# Mutations in a minibinder against a DUF1830 domain-containing protein

The binder covers the C-terminal strand of a DUF1830 domain-containing protein from Pleurocapsales, together with the neighbouring sheet face. The starting design, a 94-residue minibinder, pairs its first strand with that target strand and lays its first helix alongside.

Target sequence: MCALDRSVATPSDFQLLCFYINATSRIQVIRITNIPNFHWEKVILPGQKLLFETVADAQLEIHTSQNGANVIADVIPCQQLRVTEEKLKFTK

Starting binder sequence: NKKRLSMEFSEEEKKQIKERIYENIELLPLEGDYLILKFNGIGQLLVEVKLADLPDGPDNGVEVYKPFDKNTTIDEILDAIDEKFAEYRARIAQ

The two are predicted to dock like this:
Amino acid sequence: MCALDRSVATPSDFQLLCFYINATSRIQVIRITNIPNFHWEKVILPGQKLLFETVADAQLEIHTSQNGANVIADVIPCQQLRVTEEKLKFTK
Amino acid sequence: NKKRLSMEFSEEEKKQIKERIYENIELLPLEGDYLILKFNGIGQLLVEVKLADLPDGPDNGVEVYKPFDKNTTIDEILDAIDEKFAEYRARIAQ
């Protein structure tokens, strides 16, 4: 059996820097599942913020617990989470 | 002109946010160094203020991080900024 050339997504292929805040009072599990071979999830506490890298077509699923059941509260294209950052120097 | 349906902050909104942050920085008893503003396309904002002479950590920053939506007015965002800076001033005065 020979290994042939294959494409596998790697961290160096990330094109988006993203920013998300759990501004609810609920614990969330956020997940990316729509990208082949790139399954990713994190638990995000109320008030917690996350800076993360991903690929352009990724969609972030927001899962919450309601009465012990996991429910999807939202699905956000990660392109909408792309960070715009400004750094401004100041002196009082 | 067509109105944007996006939750992105407009350039005018970003200007008002920056001006209000500078106003609050003038009230701090410490010298500043720089600020970092992070925005995303769903109306989330993080303000980080680096003050001179303080180590990195929770005492060297102000965070404003609410999910603002299309119904959130610019005045509500500016009020949230004022509130977080007031909390910060009270904390560092101890």

All structures and effects on binding are computed, and none is measured. Each step mutates the incumbent, the best binder so far.

## L to F at position 37

Binder L37, in the first strand, shares a backbone hydrogen bond with target E86. In this model, changing it to F appears to improve binding. F37 keeps the bond and also rests against E86, while binder K14 gains a salt bridge to that residue. The larger ring plausibly covers more of the target strand, and the mutation is carried forward.

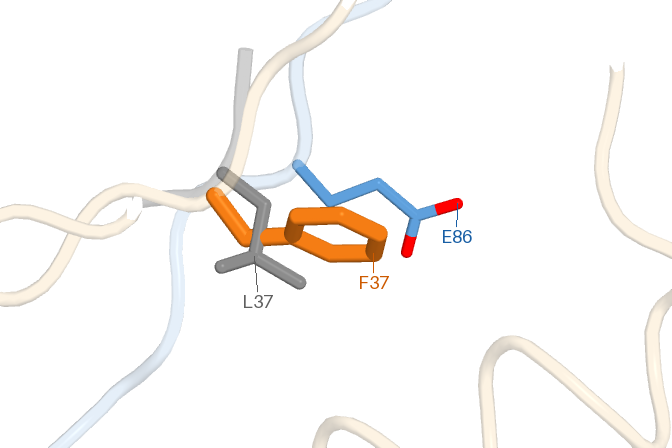
L to F at position 37 beside target E86, with the old side chain gray, the new one orange and target residues blue. Dashes in these pictures mark polar contacts in a single prediction; the text counts only contacts that most of the models share.

## N to K at position 40 and G to T at position 41

Binder N40 contacts target F19 and L81, and the loop residue G41 bonds through its backbone to target Q80. The predicted effect of mutating both is strongly detrimental. The binder shifts, pairing K40 with target T84 and setting T41 against target V83. The salt bridges to target E86 disappear, which may explain the loss, though neither mutation can be blamed alone.

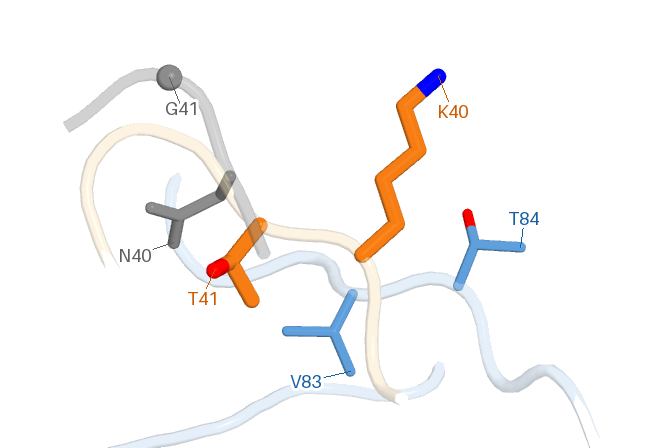
N to K at position 40 and G to T at position 41 near target V83 and T84, with the old binder overlaid on the new pose.

## I to S at position 36 and K to F at position 38

In the first strand, binder I36 touches target E85, and K38 lies against target F19, V83 and E85. Bearing both substitutions, the binder is predicted to bind much less strongly. S36 only grazes the target strand, and F38 no longer contacts F19. Reduced nonpolar packing is a likely cause, but the two effects cannot be separated.

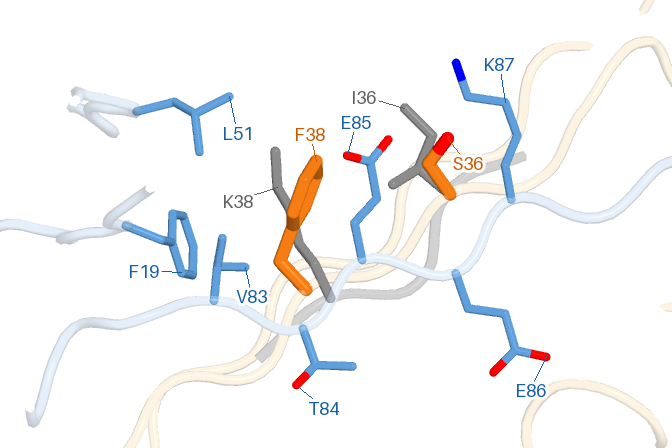
I to S at position 36 and K to F at position 38, with target F19 and V83 to K87.

## F to L at position 39

Binder F39 meets target T84 through both its backbone and its ring. The L variant has a predicted affinity far below the incumbent's. The backbone bond survives, but the side-chain contact goes, as does the salt bridge from binder K18 to target E86. The ring may help seat the strand in a way that the smaller leucine cannot.

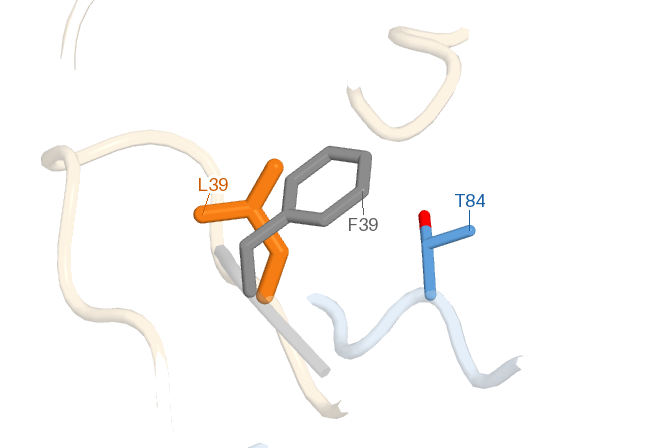
F to L at position 39 beside target T84.

## D to A at position 33

In the incumbent, binder D33 only brushes target F90. If it became A, binding would probably be compromised. A33 forms a backbone hydrogen bond with F90, while binder V49 loses contact with that ring. These changes do not clearly explain the decline.

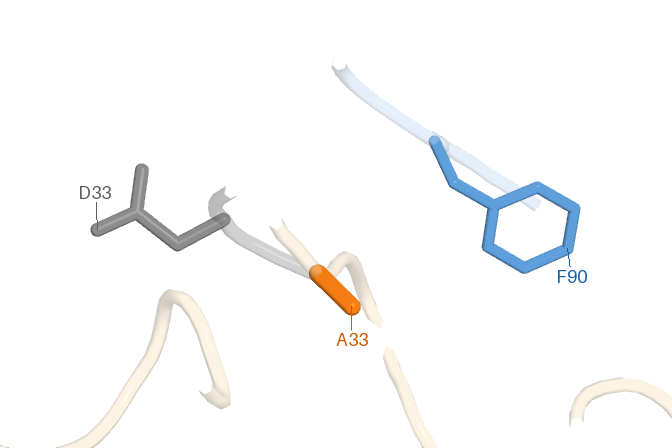
D to A at position 33 near target F90, with the old binder overlaid on the new pose.

## G to E at position 32

Binder G32 begins the first strand and makes little contact with target F90. When E is introduced here, predicted binding weakens greatly. Yet E32 forms a salt bridge with target K89 and touches target T91, although binder K18 leaves target L88. Glycine's backbone freedom may be worth more here than a charge pair.

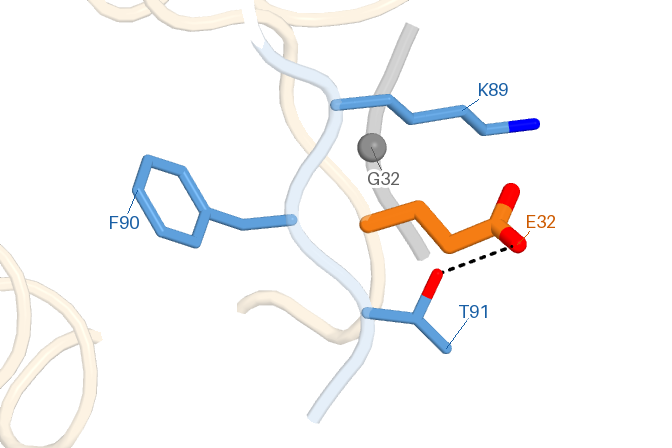
G to E at position 32 beside target K89, F90 and T91.

## K to I at position 38

Binder K38 lies across target F19, V83 and E85. In this model, replacing it with I appears to strengthen binding. The strand pairing slips by about one residue, so that I38 takes over the backbone bond to target E86, and binder E26 reaches target F90 and K92. Isoleucine favors strand geometry and may suit this new register. Slippage alone seems insufficient, since a similar shift accompanies the unfavorable pair at positions 40 and 41. This variant becomes the incumbent.

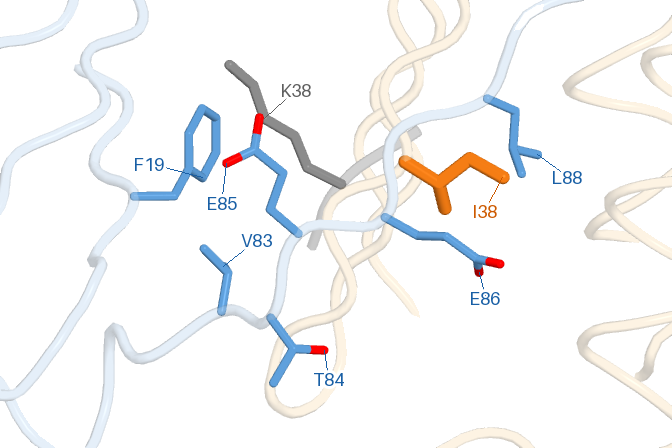
K to I at position 38, with target F19, V83 to E86 and L88.

## Y to R at position 65

Binder Y65, in the third strand, covers target F19, I21 and K49. The expected effect of R on affinity is severely detrimental. R65 retains only the contact with I21. An aromatic ring probably suits this largely nonpolar patch better than a flexible cation, which K49 may also repel.

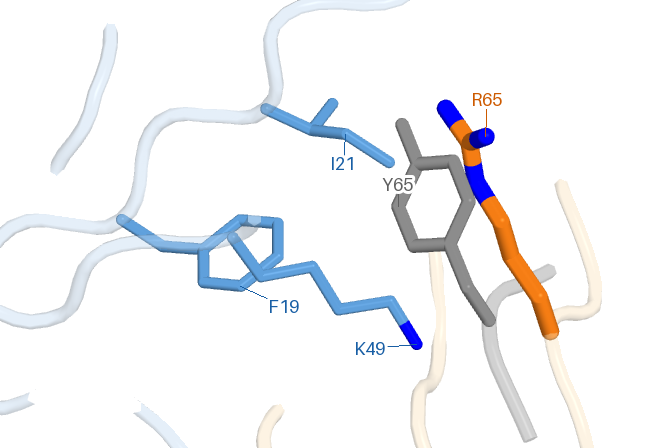
Y to R at position 65 against target F19, I21 and K49.

## N to T at position 40

Binder N40 now pairs through its backbone with target T84. With T in its place, the binder is predicted to bind far more weakly. T40 has no stable partner, the binder moves, and its helix loses the contact between Y22 and target F90. Threonine usually suits strands, so the cause may be a poor local fit of its branched side chain.

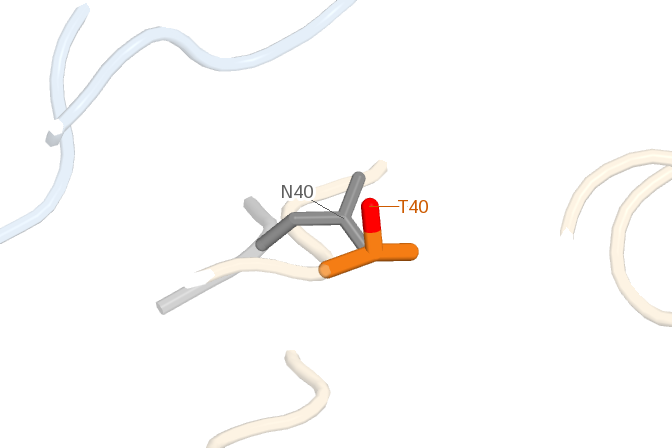
N to T at position 40, with the old binder overlaid on the new pose and no target residue near enough to draw.

## I to L at position 25

Binder I25, in the first helix, rests on target F90 and makes a backbone hydrogen bond to target K92. For the L variant, modelled affinity falls well below the incumbent's. L25 still touches F90 but loses the bond, and the binder shifts, pulling its Y22 away from F90. Since the two side chains are isomers, shape is the likely issue.

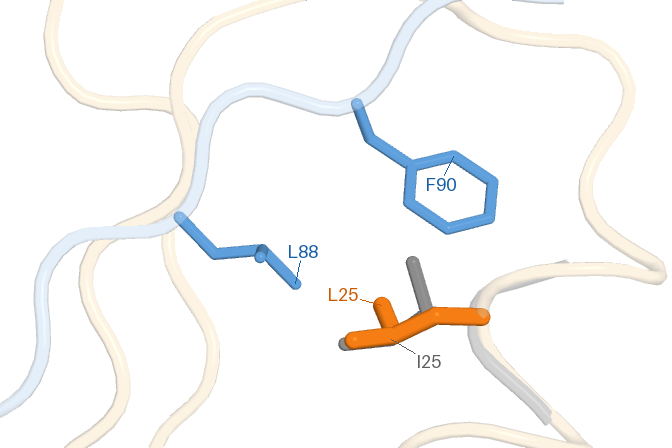
I to L at position 25 near target L88 and F90, with the old binder overlaid on the new pose.

## N to F at position 40 and Q to E at position 44

Binder N40 holds its backbone bond to target T84, while Q44, in the second strand, touches target F19. If both mutations were made, binding would probably improve. F40 preserves the bond and adds side-chain contact with target E86, and E44 stays on F19. Binder F37 and F39 also reach target C2. The ring may add packing that neither K nor T supplies, but its contribution is not isolated. Both mutations are carried forward.

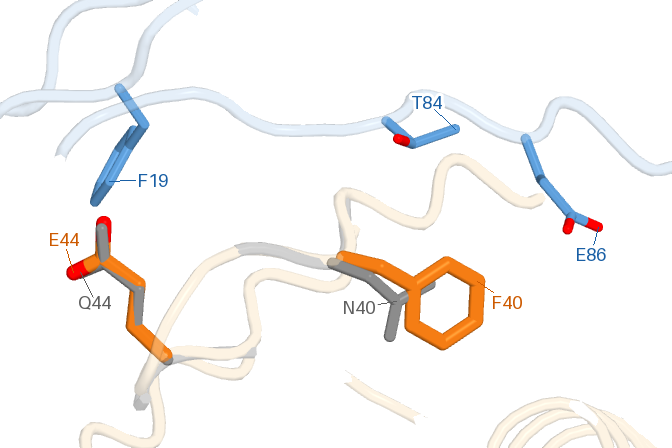
N to F at position 40 and Q to E at position 44, with target F19, T84 and E86.

## I to W at position 38

Binder I38 pairs through its backbone with target E86. When W is introduced, computed binding is much weaker. W38 still hydrogen-bonds to E86, but its backbone now pairs with target T84. The salt bridges from binder E8 to target R82 and from binder K18 to E86 are lost. Aromatic bulk may displace the strand, consistent with the earlier poor result for the variant containing F38.

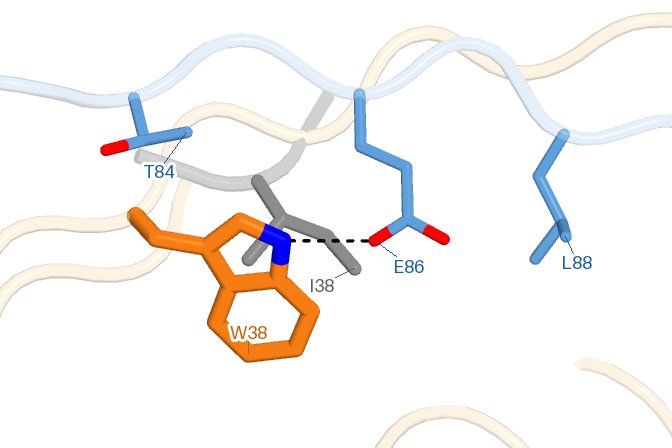
I to W at position 38 beside target T84, E86 and L88.

## L to S at position 30 and G to S at position 41

Both binder residues sit in loops, with L30 grazing target K92 and G41 grazing target R82 and V83. In this model, the double mutation appears to leave the binder far worse at binding. S30 remains peripheral, while S41 touches V83 and bonds to the backbone of R82, whose salt bridge with binder E8 breaks. The loop may need glycine's flexibility, although position 41 is never mutated alone.

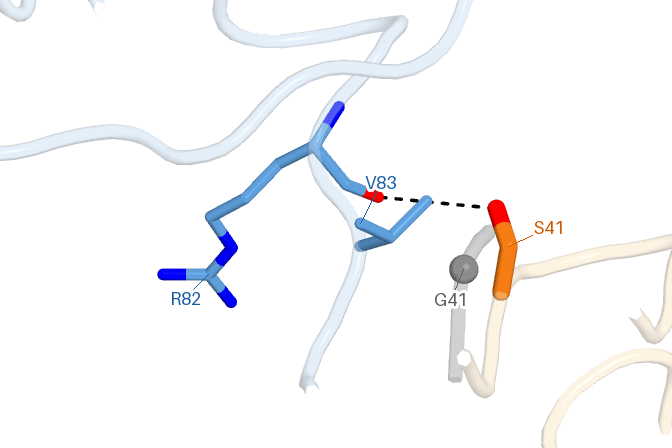
G to S at position 41 beside target R82 and V83.

## E to R at position 48

Binder E48, in the second strand, contacts target C2 and A3 and hydrogen-bonds to the backbone of A3. Essentially no effect on affinity is expected from the change to R. R48 merely skims target L51, and binder F37 and F39 also lose touch with the target's N-terminus. Those contacts therefore seem to contribute little. The incumbent keeps E48.

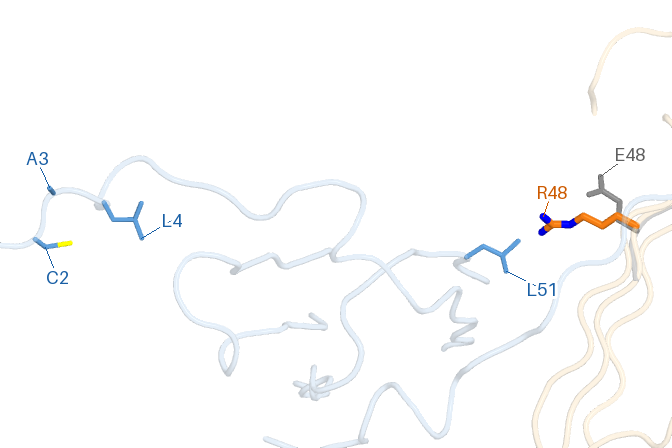
E to R at position 48, with target C2, A3, L4 and L51.

## I to L at position 25 and L to Y at position 28

Binder I25 rests on target F90, and both I25 and the loop residue L28 make backbone bonds to target K92. Bearing both substitutions, the binder is expected to bind much less strongly. L25 only brushes target L88, Y28 finds no lasting partner, and the strand changes register. Because L25 is already damaging alone, the effect of Y28 remains unresolved.

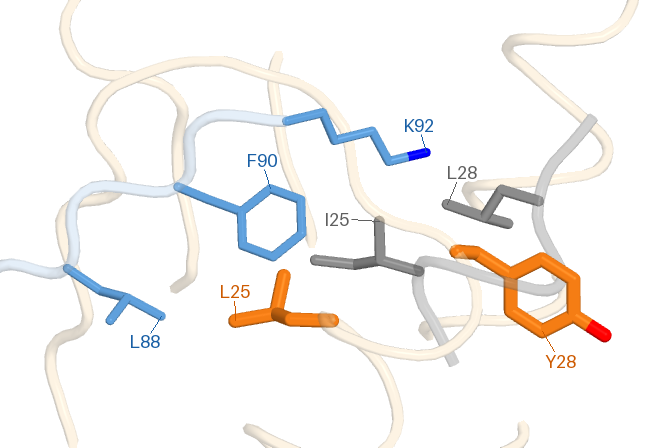
I to L at position 25 and L to Y at position 28, with target L88, F90 and K92.

## L to Y at position 46

Binder L46, in the second strand, touches target L4 and F19. The Y variant has lower predicted affinity than the incumbent. Y46 contacts target F19, I21 and K49, but the binder moves and its salt bridges to target R82 and E86 break. The larger ring may crowd the patch that binder Y65 occupies in the incumbent.

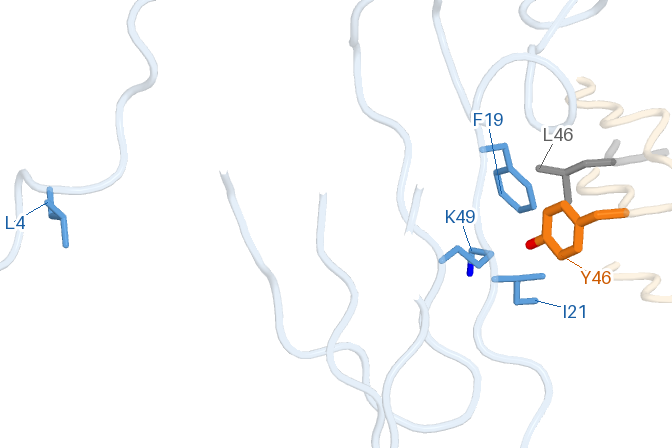
L to Y at position 46, with target L4, F19, I21 and K49.

## The resulting design

The best design combines L to F at position 37, K to I at position 38, N to F at position 40 and Q to E at position 44. Its predicted binding is far better than that of the starting design, and its interface is modelled with confidence.

Final binder sequence: NKKRLSMEFSEEEKKQIKERIYENIELLPLEGDYLIFIFFGIGELLVEVKLADLPDGPDNGVEVYKPFDKNTTIDEILDAIDEKFAEYRARIAQ

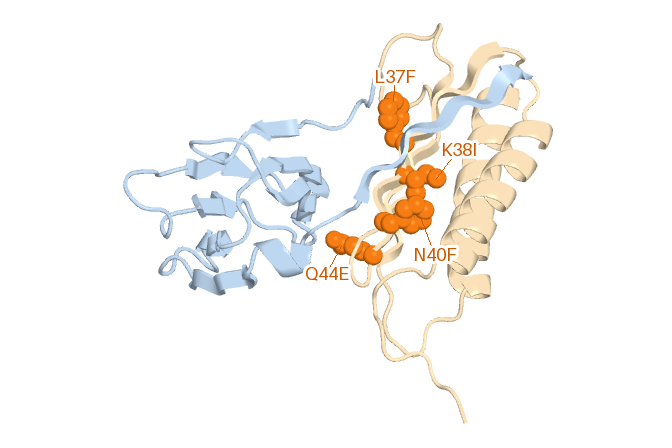
The final complex, with the target pale blue, the binder pale orange and side chains that differ from the start as orange spheres.

## What this target wants from a binder

The predictions favor an extended strand pairing, in which binder positions 32, 34, 36, 38 and 40 bond to the backbones of target K92, F90, L88, E86 and T84, respectively. Along this strand they favor G at 32, D over A at 33, aromatic F at 37 and 39, and branched I at 38. F at 40 is supported only in combination with E at 44.

On either side, the models favor shape-matched nonpolar contacts: binder Y22 and I25 against target F90, and binder L46 and Y65 over target F19. Salt bridges from binder E8, K18 and E63 to target R82, E86 and K49, respectively, complete the interface, while position 48 tolerates a charge reversal.

The predictions argue against extra bulk at 38 or 46, a smaller side chain at 39, T at 40, L at 25, R at 65, and replacing the glycine at 32 or, less certainly, at 41. A new local contact is a poor guide when it costs established contacts elsewhere.